A binder for this site on the small ribosomal subunit protein bS6, from Alphaproteobacteria, faces mixed chemistry: strands and loops where greasy and aromatic side chains lie among charged ones. Covering nonpolar surface releases water favorably, while burying an unpaired charge is costly. All structures here, and all effects on binding, come from computation rather than experiment.

The target: MALYEHTFIARQDLSTAQAEGLIEHFQQVLTDNGGSVSDTEYWGLKTMAYKINKNRKGHYAYMRSDAPSAAVQEMERLMRLHDDVMRVLTVRVDEHEEGPSAVIQAKNARDERGPRRDRGPRRD

The starting 83-residue minibinder: GAQARRTRALIAALERRLRQLREHPNPLDDPDVRGSYPSLEEAQAEMRRYEAGVRRNLAALRRALETGDYKPLPDIRYLINAR

Each candidate makes one or two swaps in the template, the best design so far, and is compared with it.

## Binder Tyr78 and Ile80

Is binding better after Y78Q and I80R? No, it is predicted to be far worse. In the template, these residues of the binder's tail loop cover nonpolar surface: Tyr78 lies against the target's Ala49, and Ile80 against its Thr7, Phe8, Ile9, Tyr60, Arg87, Val88 and Leu89. The candidate has no reliable pose. A charge probably suits that largely greasy patch badly, but either swap could be responsible.

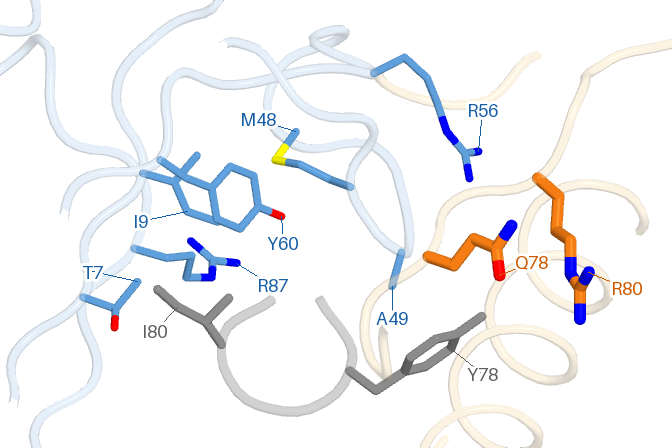
I80R and Y78Q laid onto the template's pose near target Ile9, Ala49 and Tyr60, with old side chains gray, new ones orange and target residues blue. In every panel, a dashed line is a polar contact in that particular model; a bond that most other predictions lack is treated as absent in the text.

## Binder Tyr50

How does Y50G look for binding? Very poor in the prediction. The binder's Tyr50, in helix 3, rests on the target's Ala49 and Tyr50, and without it no dependable pose emerges. Glycine removes the aromatic surface and may also loosen the helix.

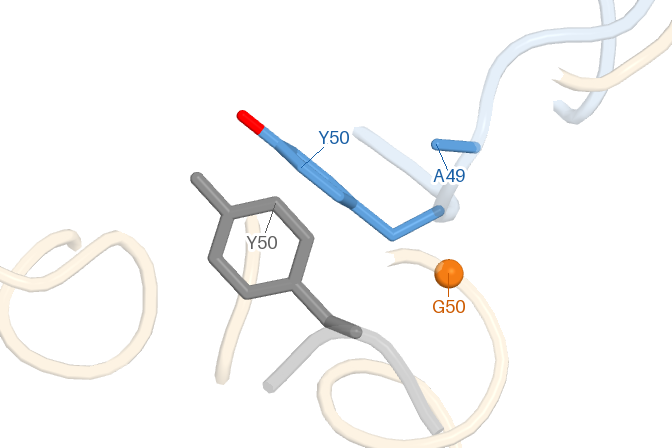
Y50G beside target Ala49 and Tyr50.

## Binder Leu73 and Asn81

Do L73E and N81M together hurt or help? They help predicted binding. Both sit in the tail. Glu73 reaches the target's Ala102, where leucine had no steady partner. Met81 gives up asparagine's side-chain hydrogen bonds to the backbone of target Ala49 and Tyr50, but keeps its own backbone bonds to Tyr50 and Arg87. It still packs against Met48 and Tyr50, and trades Ala49 for Ile52, plausible company for a flexible, nonpolar chain.

Elsewhere, binder Arg6 gains target Val93, and binder Ala82 loses a hydrogen bond to target Tyr50. Neither swap can claim the credit alone, and both enter the template.

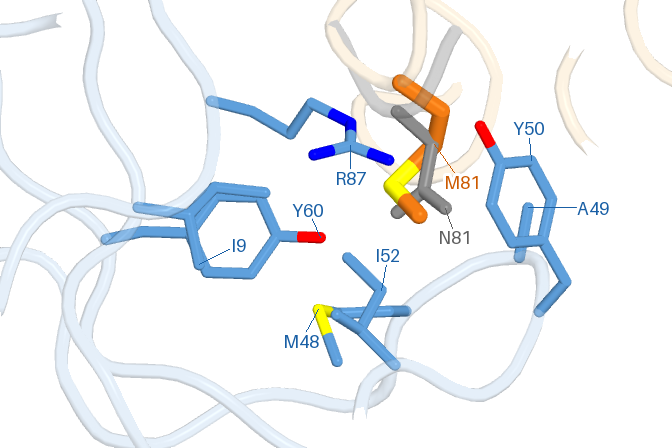
N81M among target Met48, Tyr50, Ile52 and Arg87.

## Binder Pro27

Does P27A reduce binding? Yes, the computed loss is large. Pro27, in the loop before helix 2, leans on the target's Tyr50, and the alanine version finds no convincing pose. Proline's ring both offers nonpolar surface and restrains the backbone, so either role could matter.

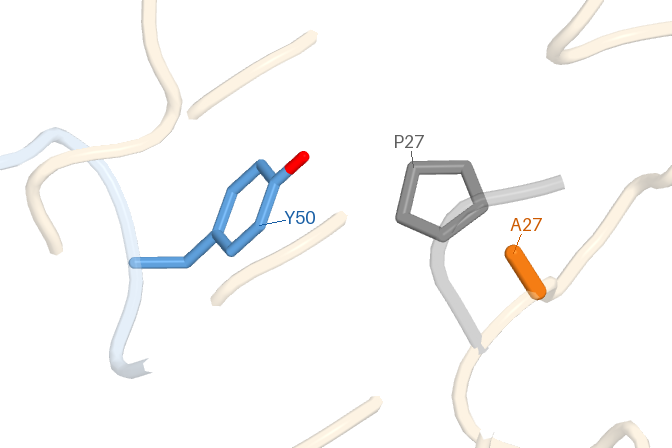
P27A laid onto the template's pose beside target Tyr50.

## Binder Pro27 and Ile76

Do P27E and I76M make the binder stick better? No, modelled binding is much worse. Glu27 has no lasting contact, and tail residue 76 leaves the target's Trp43 and Tyr60 for Val103. As the pose shifts, binder Ile80 loses target Phe8 and Leu89, and binder Met81 loses Met48. Removing proline may suffice to explain this, leaving the effect of Met76 uncertain.

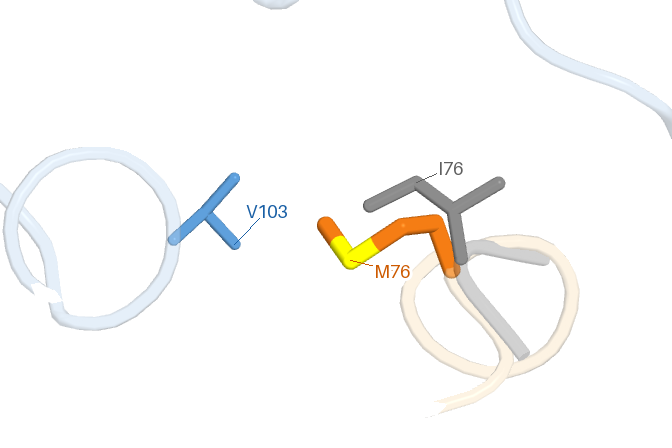
I76M near target Val103, with the old binder laid onto the new pose.

## Binder Glu73 and Ala82

With E73D and A82G, does the binder become less sticky? No, it is predicted to be about equally sticky. The shorter Asp73 loses the target's Ala102, while position 82, which only grazed Arg87 and Val88, now grazes Arg87 alone. These tail contacts seem dispensable. With no gain, the template stays.

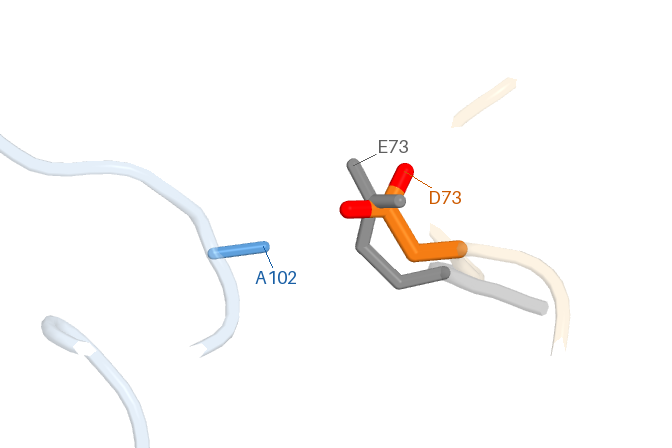
E73D near target Ala102.

## Binder Arg6

Is binding better after R6V? No, it is computed to be worse. From helix 1, Arg6 forms a salt bridge with the target's Glu5 and lies against Val93. Valine keeps neither contact, presumably because it lacks both the charge and the reach.

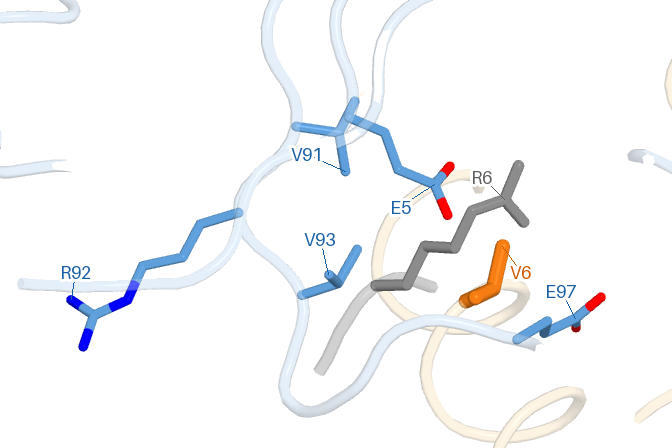
R6V near target Glu5 and Val93.

## Binder Ala2

How does A2H look for binding? Unremarkable, with little predicted change. At the binder's N-terminal end, alanine touches the target's Glu95, and histidine adds Asp94. Extra contact at this probably exposed edge seems to earn little, and the template keeps alanine.

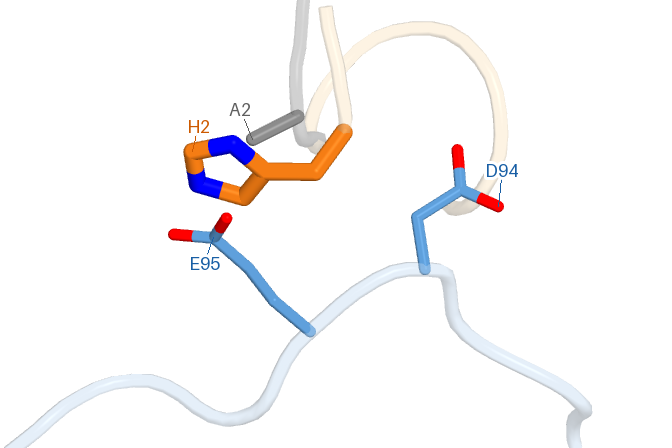
A2H beside target Asp94 and Glu95.

## Binder Pro27 and Ile80

Do P27K and I80D hurt or help? They hurt predicted binding badly. The binder adopts another pose, in which Lys27 has no steady partner and Asp80 merely brushes the target's Ala49, having left the patch around Phe8, Ile9 and Leu89. A carboxylate would be costly to bury there, although losing proline could do the damage by itself.

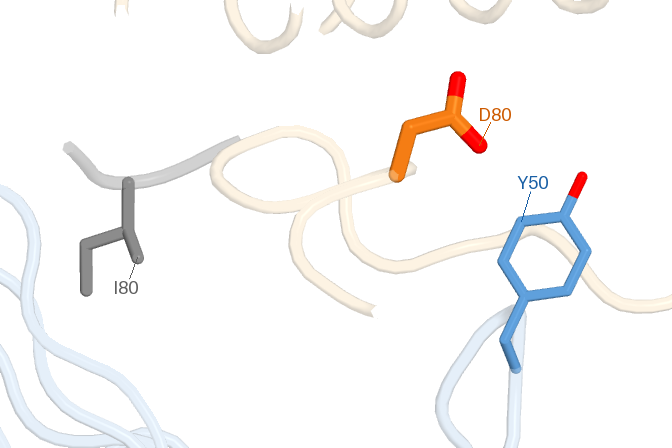
I80D with target Tyr50, the old binder laid onto the new pose.

## Binder Val33

Does V33M reduce binding? No, it increases predicted binding. Like valine, Met33 in helix 2 packs against the target's Tyr50, so the difference appears in the surroundings. Binder Arg17 gains a hydrogen bond to that tyrosine, and binder Asp32 gains contact with target Ile52 and a salt bridge with Arg87.

Meanwhile, binder Pro27, Asp32 and Ser36 stop packing against target Tyr50, Asn53 and Lys54, respectively. The longer side chain may let this region settle more favorably. Since Pro27's contact proves expendable, its value may lie in shaping the loop. Met33 joins the template.

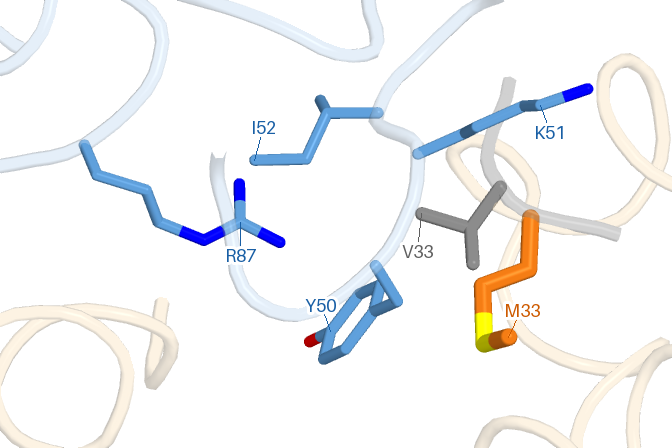
V33M near target Tyr50, Ile52 and Arg87.

## Binder Glu73 and Arg77

Do E73L and R77V make the binder stick better? No, the prediction is far worse. In the tail, Leu73 keeps the contact with target Ala102. Arg77 only skimmed the target's Thr47 and Ala49, whereas Val77 packs against Tyr60. These contacts do not explain the loss, and the two swaps cannot be separated.

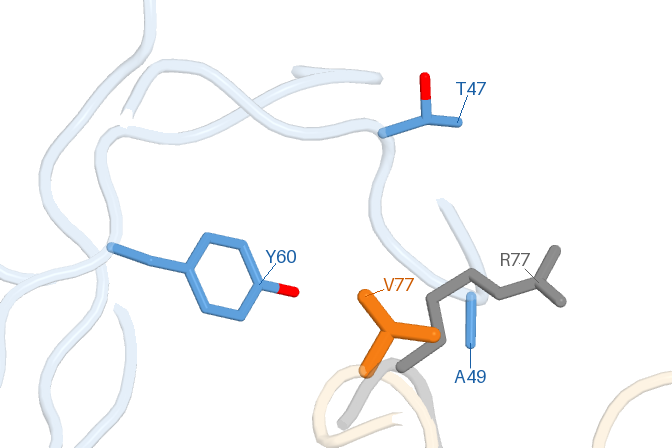
R77V near target Thr47, Ala49 and Tyr60.

## Binder Glu46

With E46F, does the binder become less sticky? Yes, much less in the model. Glu46, in helix 3, lies against the target's Tyr50 and forms a salt bridge with Arg56. Phenylalanine cannot make that bridge and ends up on Leu89 in a different pose, suggesting that the charge pair helps position the binder.

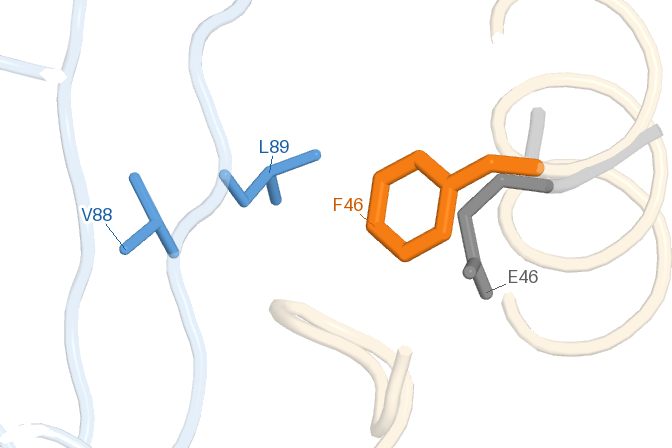
E46F near target Val88 and Leu89, with the old binder laid onto the new pose.

## Binder Ile80

Is binding better after I80Y? No, it is expected to be worse. Isoleucine nestles against the target's Thr7, Phe8, Ile9, Val88 and Leu89, but tyrosine scarcely reaches Leu89. The neighboring binder Met81 loses target Met48 and Tyr50, including the backbone hydrogen bond to Tyr50, though binder Ile76 picks up Lys46. The long, flat ring apparently fits poorly and unsettles the tail.

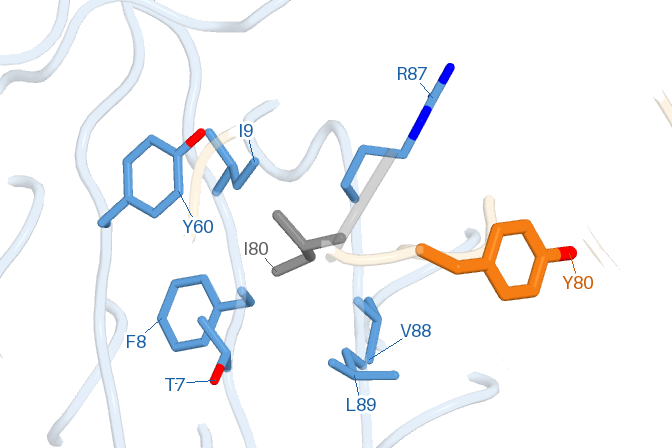
I80Y near target Phe8, Ile9, Val88 and Leu89.

## Binder Arg17 and Arg77

How do R17M and R77M look for binding? Poor, as computed binding deteriorates. Met17, in helix 1, loses arginine's hydrogen bond to the target's Tyr50. Met77 packs against Met48 and Ala49 where arginine made only glancing contact, and binder Arg6 gains packing on target Glu5. The lost hydrogen bond is a plausible cause, but both candidates that replace Arg77 fare worse, so that swap may contribute.

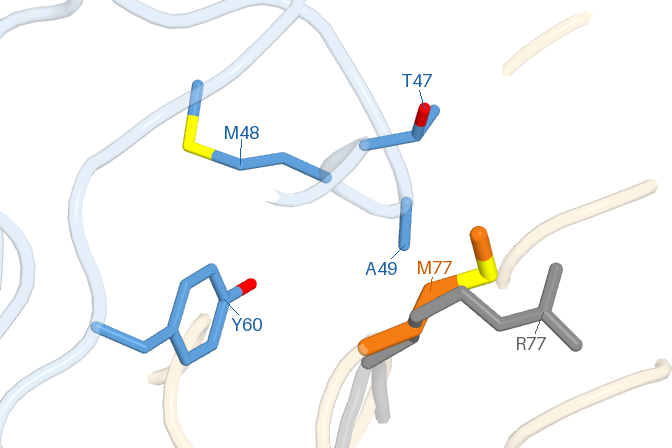
R77M near target Met48 and Ala49.

## Binder Leu79

Does L79H hurt or help? It hurts predicted binding severely. Leu79, in the tail, makes only slight contact with the target's Leu89, yet histidine brings a different pose and has no steady partner. So small a contact hardly explains the drop. Leucine may instead help hold the tail in shape.

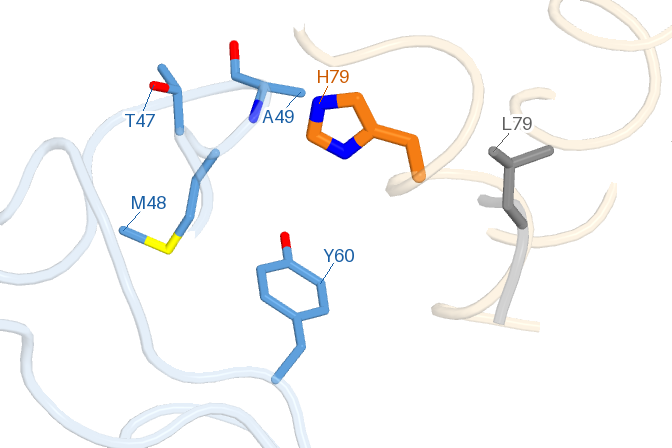
L79H near target Met48, Ala49 and Tyr60, with the old binder laid onto the new pose.

## Binder Tyr37

Does Y37W reduce binding? Yes, sharply, according to the prediction. Tyr37, in the loop after helix 2, lies along the target's Lys51 and hydrogen-bonds to its backbone. Tryptophan is bulkier and lacks the hydroxyl, either of which could spoil that fit. The binder docks differently, with Trp37 against target Arg80.

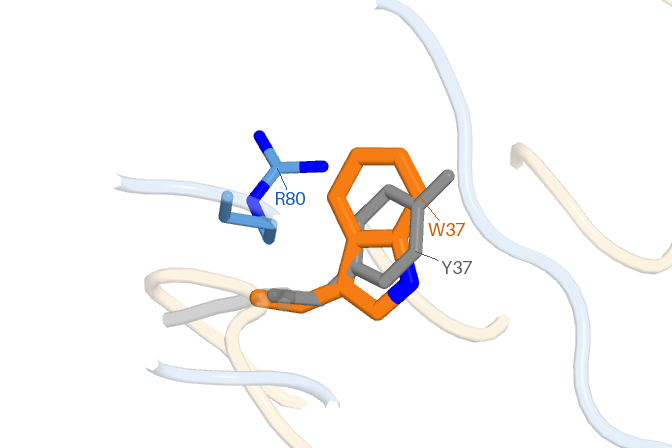
Y37W near target Arg80, with the old binder laid onto the new pose.

## What this target wants

The best design carries V33M, L73E and N81M, and is predicted to bind far better than the start, with a confidently modelled interface.

Its sequence: GAQARRTRALIAALERRLRQLREHPNPLDDPDMRGSYPSLEEAQAEMRRYEAGVRRNLAALRRALETGDYKPEPDIRYLIMAR

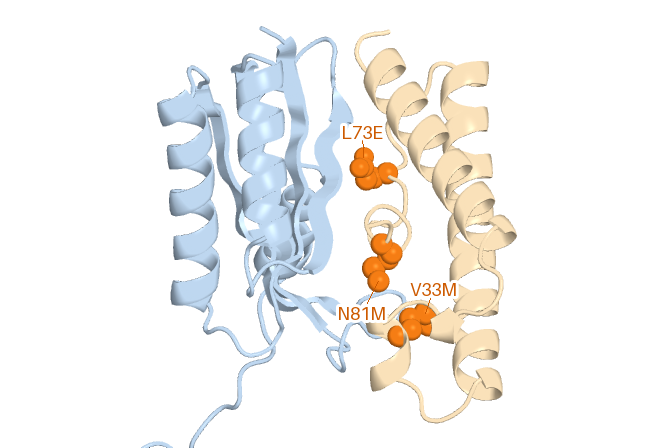
The final complex, with the target pale blue, the binder pale orange and the side chains changed from the start as orange spheres.

The predictions favor enclosing the target's Tyr50 and its loop with nonpolar side chains: the binder's Met33, its aromatic Tyr50 and probably Met81, which is only tested alongside Glu73. They also favor compact, branched Ile80 on the target's strands around Phe8, Ile9 and Leu89, over an aromatic ring and probably over either charge.

Around these, the favored polar groups have definite partners: binder Glu46 with target Arg56, Arg6 with Glu5, Tyr37 with the Lys51 backbone, and possibly Arg17 with Tyr50. Binder positions 2 and 82, and the length of the acid at 73, appear more forgiving.

The predictions argue against trading those polar partners for greasy bulk, and against replacing binder Pro27, Leu79 or perhaps Arg77, which seem to matter more than their contacts suggest.